The binder, a nanobody, covered a two-part surface on a bacterial nucleoside 2-deoxyribosyltransferase: a largely helical face with adjoining loops, and an exposed β-strand near the C-terminus.

Target sequence: MKRVIYIAGPMTGIEHFNRPAFHAKAQELEKQGWIVINPATLPLGLRQEQYMDICLAMVRSADYVVMLDGWEQSTGANAEYALAISLGHTIYDESMRLLLPYQVQVIAA

Starting nanobody: QLQLVESGGGLVQAGGSMRLSCAASRNLGLAGMGWHRQAPGKQRELVAKIILDVAMFADSVKGRFTISRDNTKNTVYLQMNSLKVEDTAVYYCAAESWLTDETYWGQGTQVTVSS

This is the structural model for those sequences.
Amino acid sequence: MKRVIYIAGPMTGIEHFNRPAFHAKAQELEKQGWIVINPATLPLGLRQEQYMDICLAMVRSADYVVMLDGWEQSTGANAEYALAISLGHTIYDESMRLLLPYQVQVIAA
Amino acid sequence: QLQLVESGGGLVQAGGSMRLSCAASRNLGLAGMGWHRQAPGKQRELVAKIILDVAMFADSVKGRFTISRDNTKNTVYLQMNSLKVEDTAVYYCAAESWLTDETYWGQGTQVTVSS
Repeated sequence: MKRVIYIAGPMTGIEHFNRPAFHAKAQELEKQGWIVINPATLPLGLRQEQYMDICLAMVRSADYVVMLDGWEQSTGANAEYALAISLGHTIYDESMRLLLPYQVQVIAA
Repeated sequence: QLQLVESGGGLVQAGGSMRLSCAASRNLGLAGMGWHRQAPGKQRELVAKIILDVAMFADSVKGRFTISRDNTKNTVYLQMNSLKVEDTAVYYCAAESWLTDETYWGQGTQVTVSS
């Protein structure tokens, strides 16, 4: 069974929307045998709500998530993190270690 | 304009409980909402936030605080139990817009825990 991983991280306010960091991580993971869902492949010029709709769907489609450094200051990356927690995904930091920065609780409906 | 109105602060004895409320002027469905605090001479720090159905807490409040959301009232609540003197701070409601990548802040409410 192939492993599908989504790359999350800061984009807004960074040179080139941080796309080089996303592409570099994607190449690293592909060499390791991952199937990578990389949001930096999306076209430029979408509205922020369009990016988030697509990216949240990408998170739902993955089994794993890796959070790039600096994600804590990105509201979009935090939303992706929360969705990943809610879905029970395995979440790594950029060094591929298990990421658990908060005491988390999934709230029952 | 998004406005956040906090209520519930005040003076409480150590070991006591207190509930903070923050009402938003608009529906914040997918937006993160939560609480930060700033003690005198310290930097503002995350206390708790809720995004979707996930509550996240700082280690310093583990097991003592809970956070909940009432979407029908656009309101988030922080229940603080087993309060300690070191919980004394100004508590700020925060709402995070994933659409604009901006954080909106309330005016702050003082919580003072006496020994």

Initially, the binder's CDR2 paired with the target strand around Gln103 to Ile107 and lay against the helix bearing Asn78 and Ala82, while CDR3 reached the region around target Thr75. Numbering is sequential along each chain and follows no antibody scheme, and all mutations were in the binder. Every structure and effect on binding described here was computed by a predictive model, not measured.

## Variant 1

Glu102Arg left predicted affinity essentially unchanged and was not kept. Either side chain at this CDR3 position only grazed target Thr75, which probably explains why reversing the charge mattered so little.

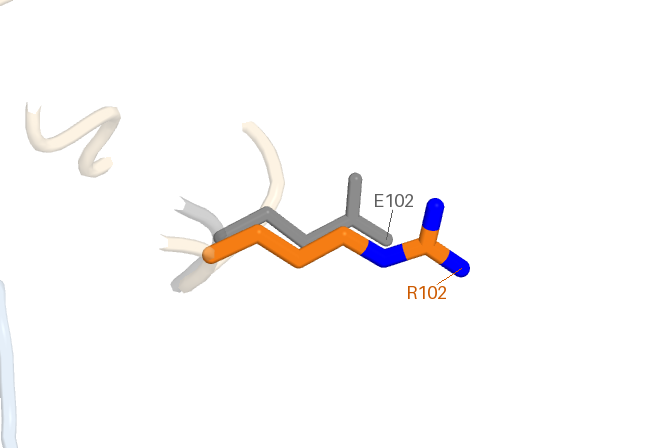
Glu102Arg, with the old side chain gray and the new one orange; target residues, blue in other close-ups, are too distant to appear. The close-ups each come from a single predicted structure, whose polar contacts are dashed; the text follows the consensus of the predictions, so the two can differ.

## Variant 2

Lys49Gln with Asp53Val ranked far worse than the start. In CDR2, Lys49 had hydrogen-bonded to target Asn78, and Asp53 to target Ser86 and, backbone to backbone, Ile107. The variant could not be placed reliably. Lost polar contacts are a plausible cause, but the two effects were not separable.

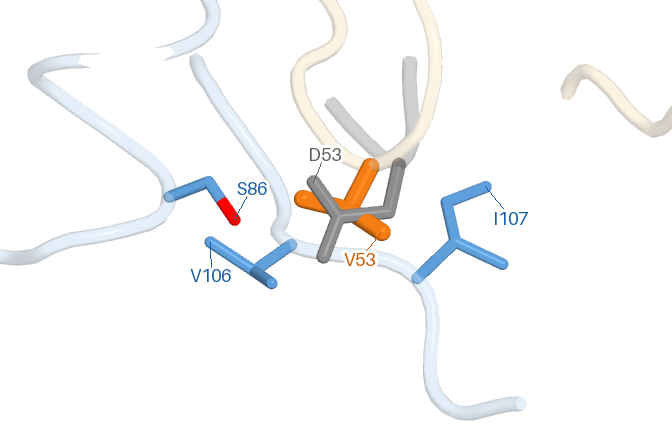
Asp53Val, overlaid on the earlier design's pose, with target Ser86, Val106 and Ile107.

## Variant 3

Asp53Tyr alone made the modelled interaction much weaker, leaving no dependable binding geometry. A bulky ring may be unable to reproduce the short aspartate's bond to target Ser86 while preserving the backbone pairing with Ile107.

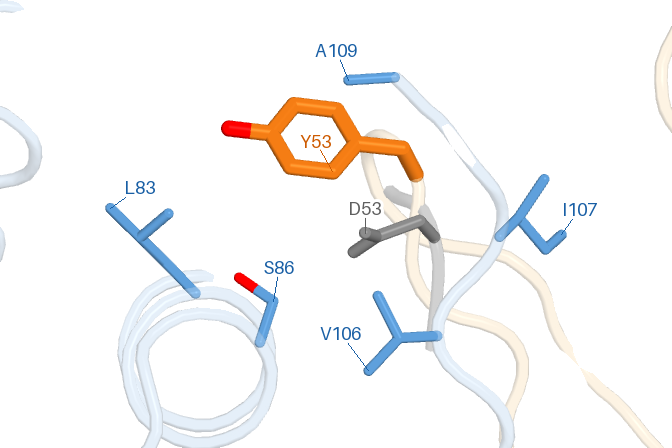
Asp53Tyr beside target Leu83, Ser86, Val106, Ile107 and Ala109.

## Variant 4

With Asp53Gly and Leu99Trp, predicted affinity fell sharply. Glycine has no side chain to offer target Ser86 and may loosen the loop, while tryptophan enlarged a CDR3 residue that had rested on target Glu49. The new contacts were uncertain, and either mutation could have contributed.

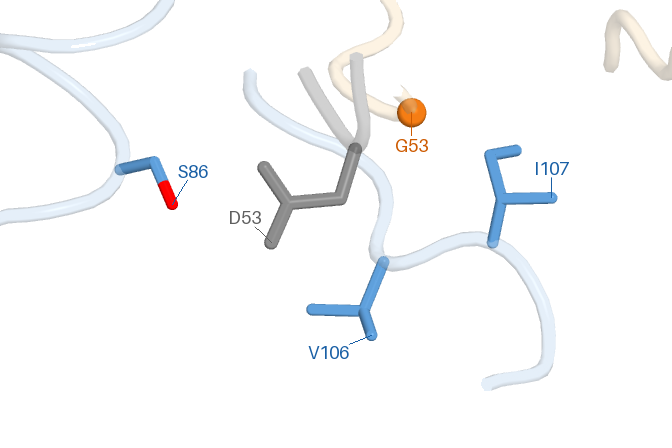
Asp53Gly with target Ser86, Val106 and Ile107.

## Variant 5

Ile50Leu plus Ala55Val ranked worse than the start. Both original CDR2 residues touched target Ile107, and Ala55 also paired with the backbone of target Gln105. Altered branching may have disturbed this fit, although the complex was too uncertain to show how.

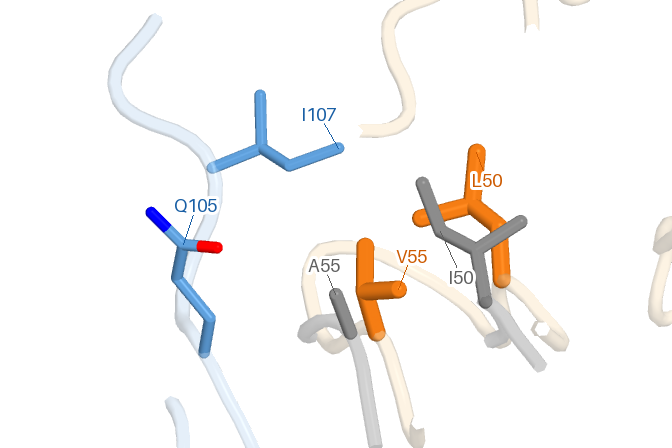
Ala55Val and Ile50Leu near target Gln105 and Ile107.

## Variant 6

Phe57Gln was expected to reduce affinity, so the starting design remained the current lead. This CDR2 phenylalanine had lain against target Gln103 and paired with its backbone. No clear placement emerged for the variant. Glutamine can make the same backbone bond, which suggests that the ring helped to support the pairing.

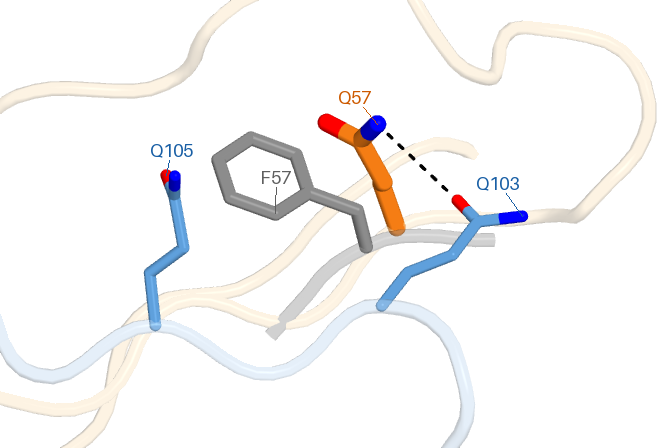
Phe57Gln beside target Gln103 and Gln105.

## Variant 7

Ala55Leu with Glu96Met made the modelled interaction much stronger, and this variant became the current lead. Leu55 kept the backbone bond to target Gln105 and the contact with Ile107, and now also packed against Gln105. In CDR3, Met96 retained the glutamate's contact with target Thr75 and reached Asn78 as well.

Binder Lys49 also gained a hydrogen bond and packing with target Tyr102, while binder Ile50 and Phe57 lost their packing on the strand. Fuller nonpolar coverage probably outweighed those losses, but neither mutation was tested alone.

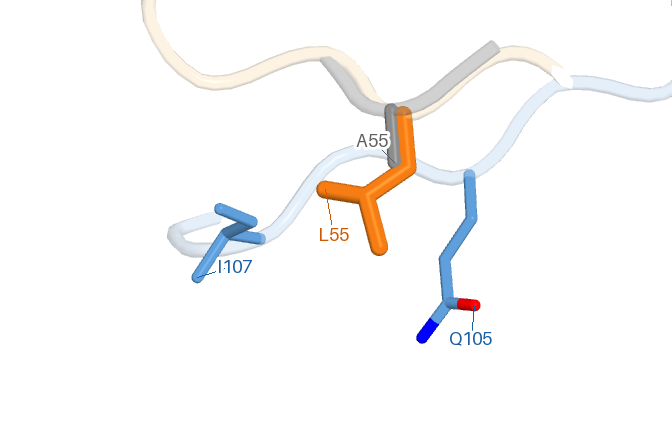
Ala55Leu against target Gln105 and Ile107.

## Variant 8

Lys49Gln lowered predicted affinity relative to the current lead. Lysine had hydrogen-bonded to target Asn78 and Tyr102 and leaned on the latter, whereas glutamine scarcely reached either. The length and charge of lysine appeared to suit this site, and a new contact between binder Val54 and target Val104 did not compensate.

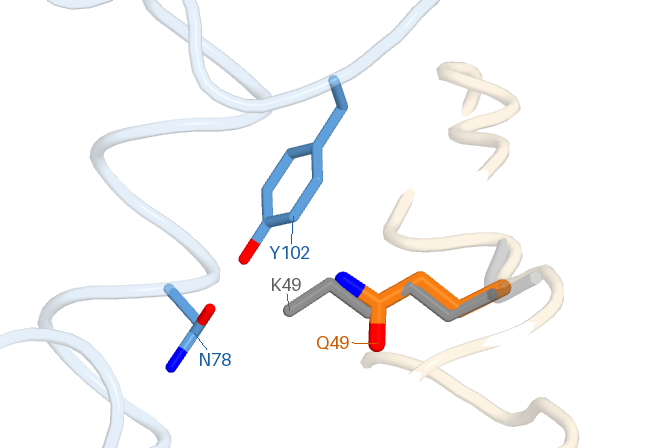
Lys49Gln with target Asn78 and Tyr102.

## Variant 9

Val54Phe, Phe57Tyr and Leu99Met together ranked worse. In CDR2, Val54 had sat on target Ala82, Ile85 and Ser86; phenylalanine kept Ala82 but otherwise moved to Leu83, Val104 and Val106. Tyr57 preserved the backbone bond to target Gln103, while Met99 lost the leucine's contact with target Glu49. Binder Lys49 also parted from target Tyr102, suggesting that the nanobody had shifted unfavorably.

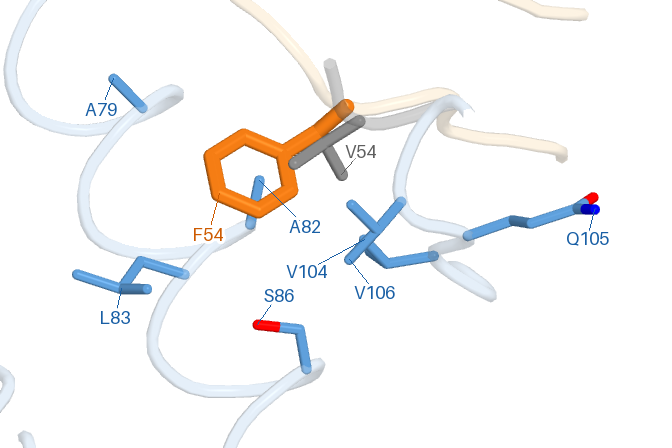
Val54Phe, with the old binder overlaid on the new pose, among target residues including Ala82, Leu83, Val104 and Val106.

## Variant 10

Predicted affinity fell steeply with Ile51Tyr, Leu55Tyr and Ser97Thr. Ile51 had contacted target Asn78 and Ala82, Leu55 had lain along the target strand, and Ser97 had only brushed target Thr75. The tyrosines may have crowded CDR2, but there was no trustworthy structure to confirm this.

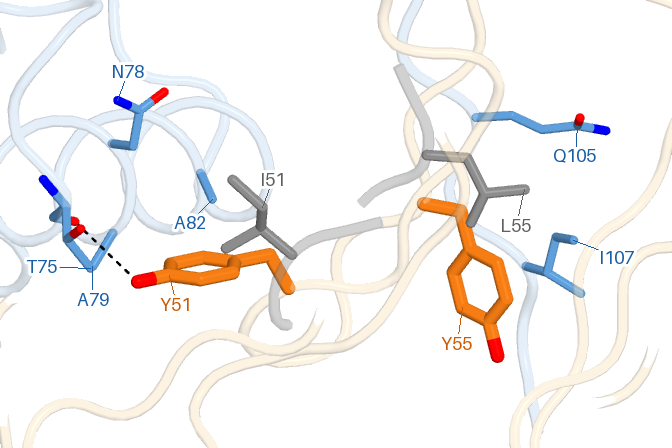
Ile51Tyr and Leu55Tyr near target residues including Asn78, Ala82, Gln105 and Ile107.

## Variant 11

Ala31Ile ranked about level with the current lead and was not adopted. The CDR1 alanine had no consistent target contact, whereas isoleucine reached Thr75 and Ala79. Among other adjustments, binder Leu52 moved from target Leu83 to Ala79, and binder Trp98 lost its contact with Ala79. Gains and losses may have cancelled.

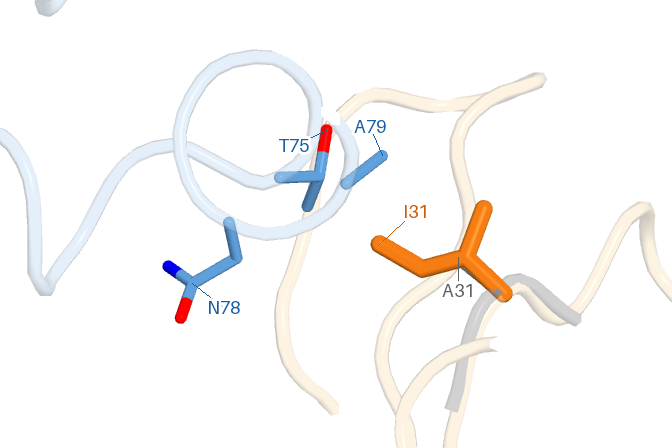
Ala31Ile beside target Thr75, Asn78 and Ala79.

## Variant 12

Combining Val54Leu, Phe57Leu and Asp101Gly greatly weakened the modelled interaction. Val54 had contacted the target helix and Phe57 the strand, while Asp101 in CDR3 had hydrogen-bonded to target Thr12 and Thr75. Disturbing all three sites left the binder's position unresolved, and no single mutation could be blamed.

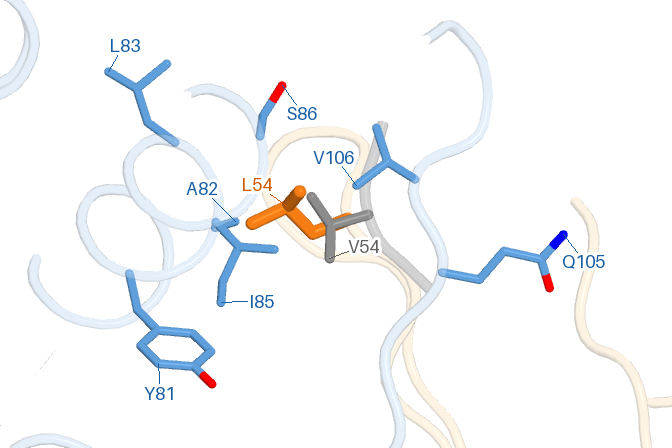
Val54Leu, overlaid on the earlier design's pose, near target residues including Ala82, Ile85 and Ser86.

## Variant 13

Ile51Val, Trp98Phe and Glu102Arg raised predicted affinity, and all were carried forward. Val51 kept the contacts with target Asn78 and Ala82, and Arg102 stayed peripheral. In CDR3, Trp98 had touched target Met52 and Ala79, whereas Phe98 touched Thr75 and Ala79. The smaller side chains at positions 51 and 98 may have seated the binder better, though the contacts offered no clear explanation.

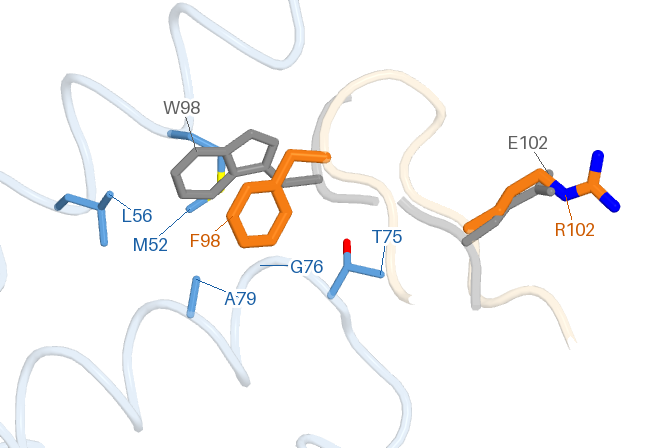
Trp98Phe and Glu102Arg with target residues including Met52, Thr75 and Ala79.

## Variant 14

Asp53Val with Asp101His ranked far worse than the current lead. Asp53 had bonded to target Ser86 and the Ile107 backbone, and Asp101 to target Thr12, Gln48 and Thr75. The variant found no convincing arrangement, perhaps because compact carboxylates suit these hydroxyl-bearing sites better than either replacement.

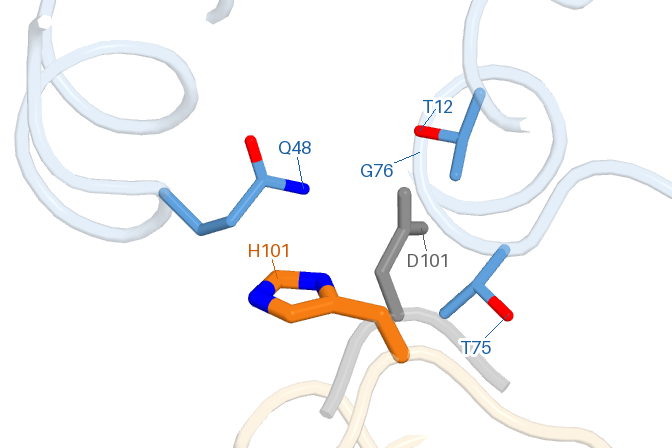
Asp101His among target Thr12, Gln48, Thr75 and Gly76.

## Variant 15

Asp53Ile, Met56Tyr and Arg102Asn were expected to reduce affinity severely. Besides removing Asp53, they replaced a flexible CDR2 methionine, nestled against target Tyr81, Ala82 and Tyr102, with a rigid ring. The new contacts could not be established. Given the result for Asp53Tyr, losing the aspartate may have been sufficient.

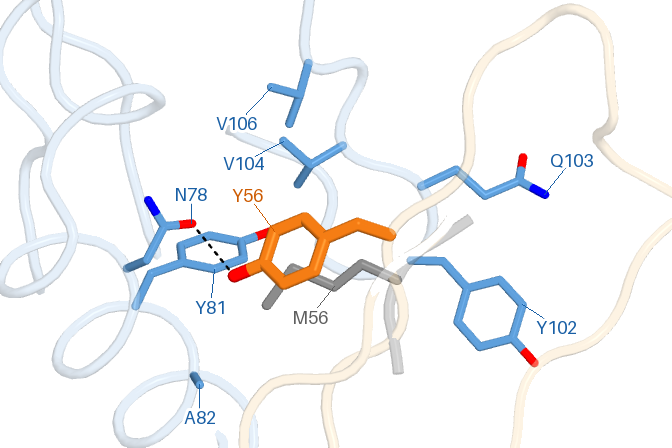
Met56Tyr near target residues including Tyr81, Ala82 and Tyr102.

## Variant 16

Ala31Ile, now made on variant 13, strengthened the modelled interaction and was kept. Isoleucine again reached target Thr75 and Ala79, where alanine had made no lasting contact. Binder Phe98 left target Ala79 and gained Glu49, while binder Asp101 lost its packing on target Gln48. In variant 11, Trp98 had lost the same Ala79 contact without a replacement, so the benefit may have depended on the aromatic neighbor finding another site.

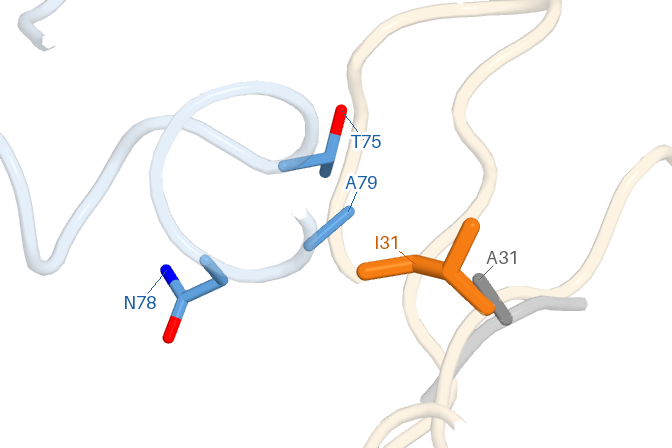
Ala31Ile with target Thr75, Asn78 and Ala79.

## What the predictions favor

Variant 16 was the best design overall and ranked far better than the start. It carried Ala31Ile, Ile51Val, Ala55Leu, Glu96Met, Trp98Phe and Glu102Arg.

Final nanobody: QLQLVESGGGLVQAGGSMRLSCAASRNLGLIGMGWHRQAPGKQRELVAKIVLDVLMFADSVKGRFTISRDNTKNTVYLQMNSLKVEDTAVYYCAAMSFLTDRTYWGQGTQVTVSS

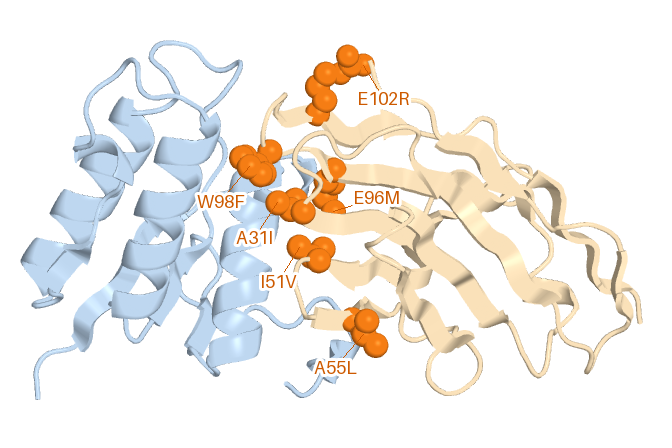
The final complex, with the target pale blue, the binder pale orange and side chains that differ from the start as orange spheres.

The predictions favor a CDR2 whose backbone at positions 53, 55 and 57 pairs with target Ile107, Gln105 and Gln103, with leucine at 55 and phenylalanine at 57. They also favor covering the target helix from Thr75 to Ile85 with moderately sized nonpolar side chains, here binder Ile31, Val51, Leu52, Val54, Met56 and Met96. Binder Phe98 and Leu99 extend that coverage to the region around target Glu49.

The preferred polar residues are a long, charged Lys49 facing target Asn78 and Tyr102, a compact Asp101 bonding to target Thr12 and Thr75, and Asp53. Every variant lacking Asp53 ranked far worse, although its bond to target Ser86 was absent from the final model, so that bond may not be the whole explanation.

The predictions argue against replacing binder Asp53 or putting glutamine at 49 or 57. They also discourage replacing Asp101 or placing aromatic rings at 51, 54, 55 or 56, though that evidence came only from combined mutations. Binder position 102 appeared tolerant, and the value of added packing at 31 depended on the surrounding residues.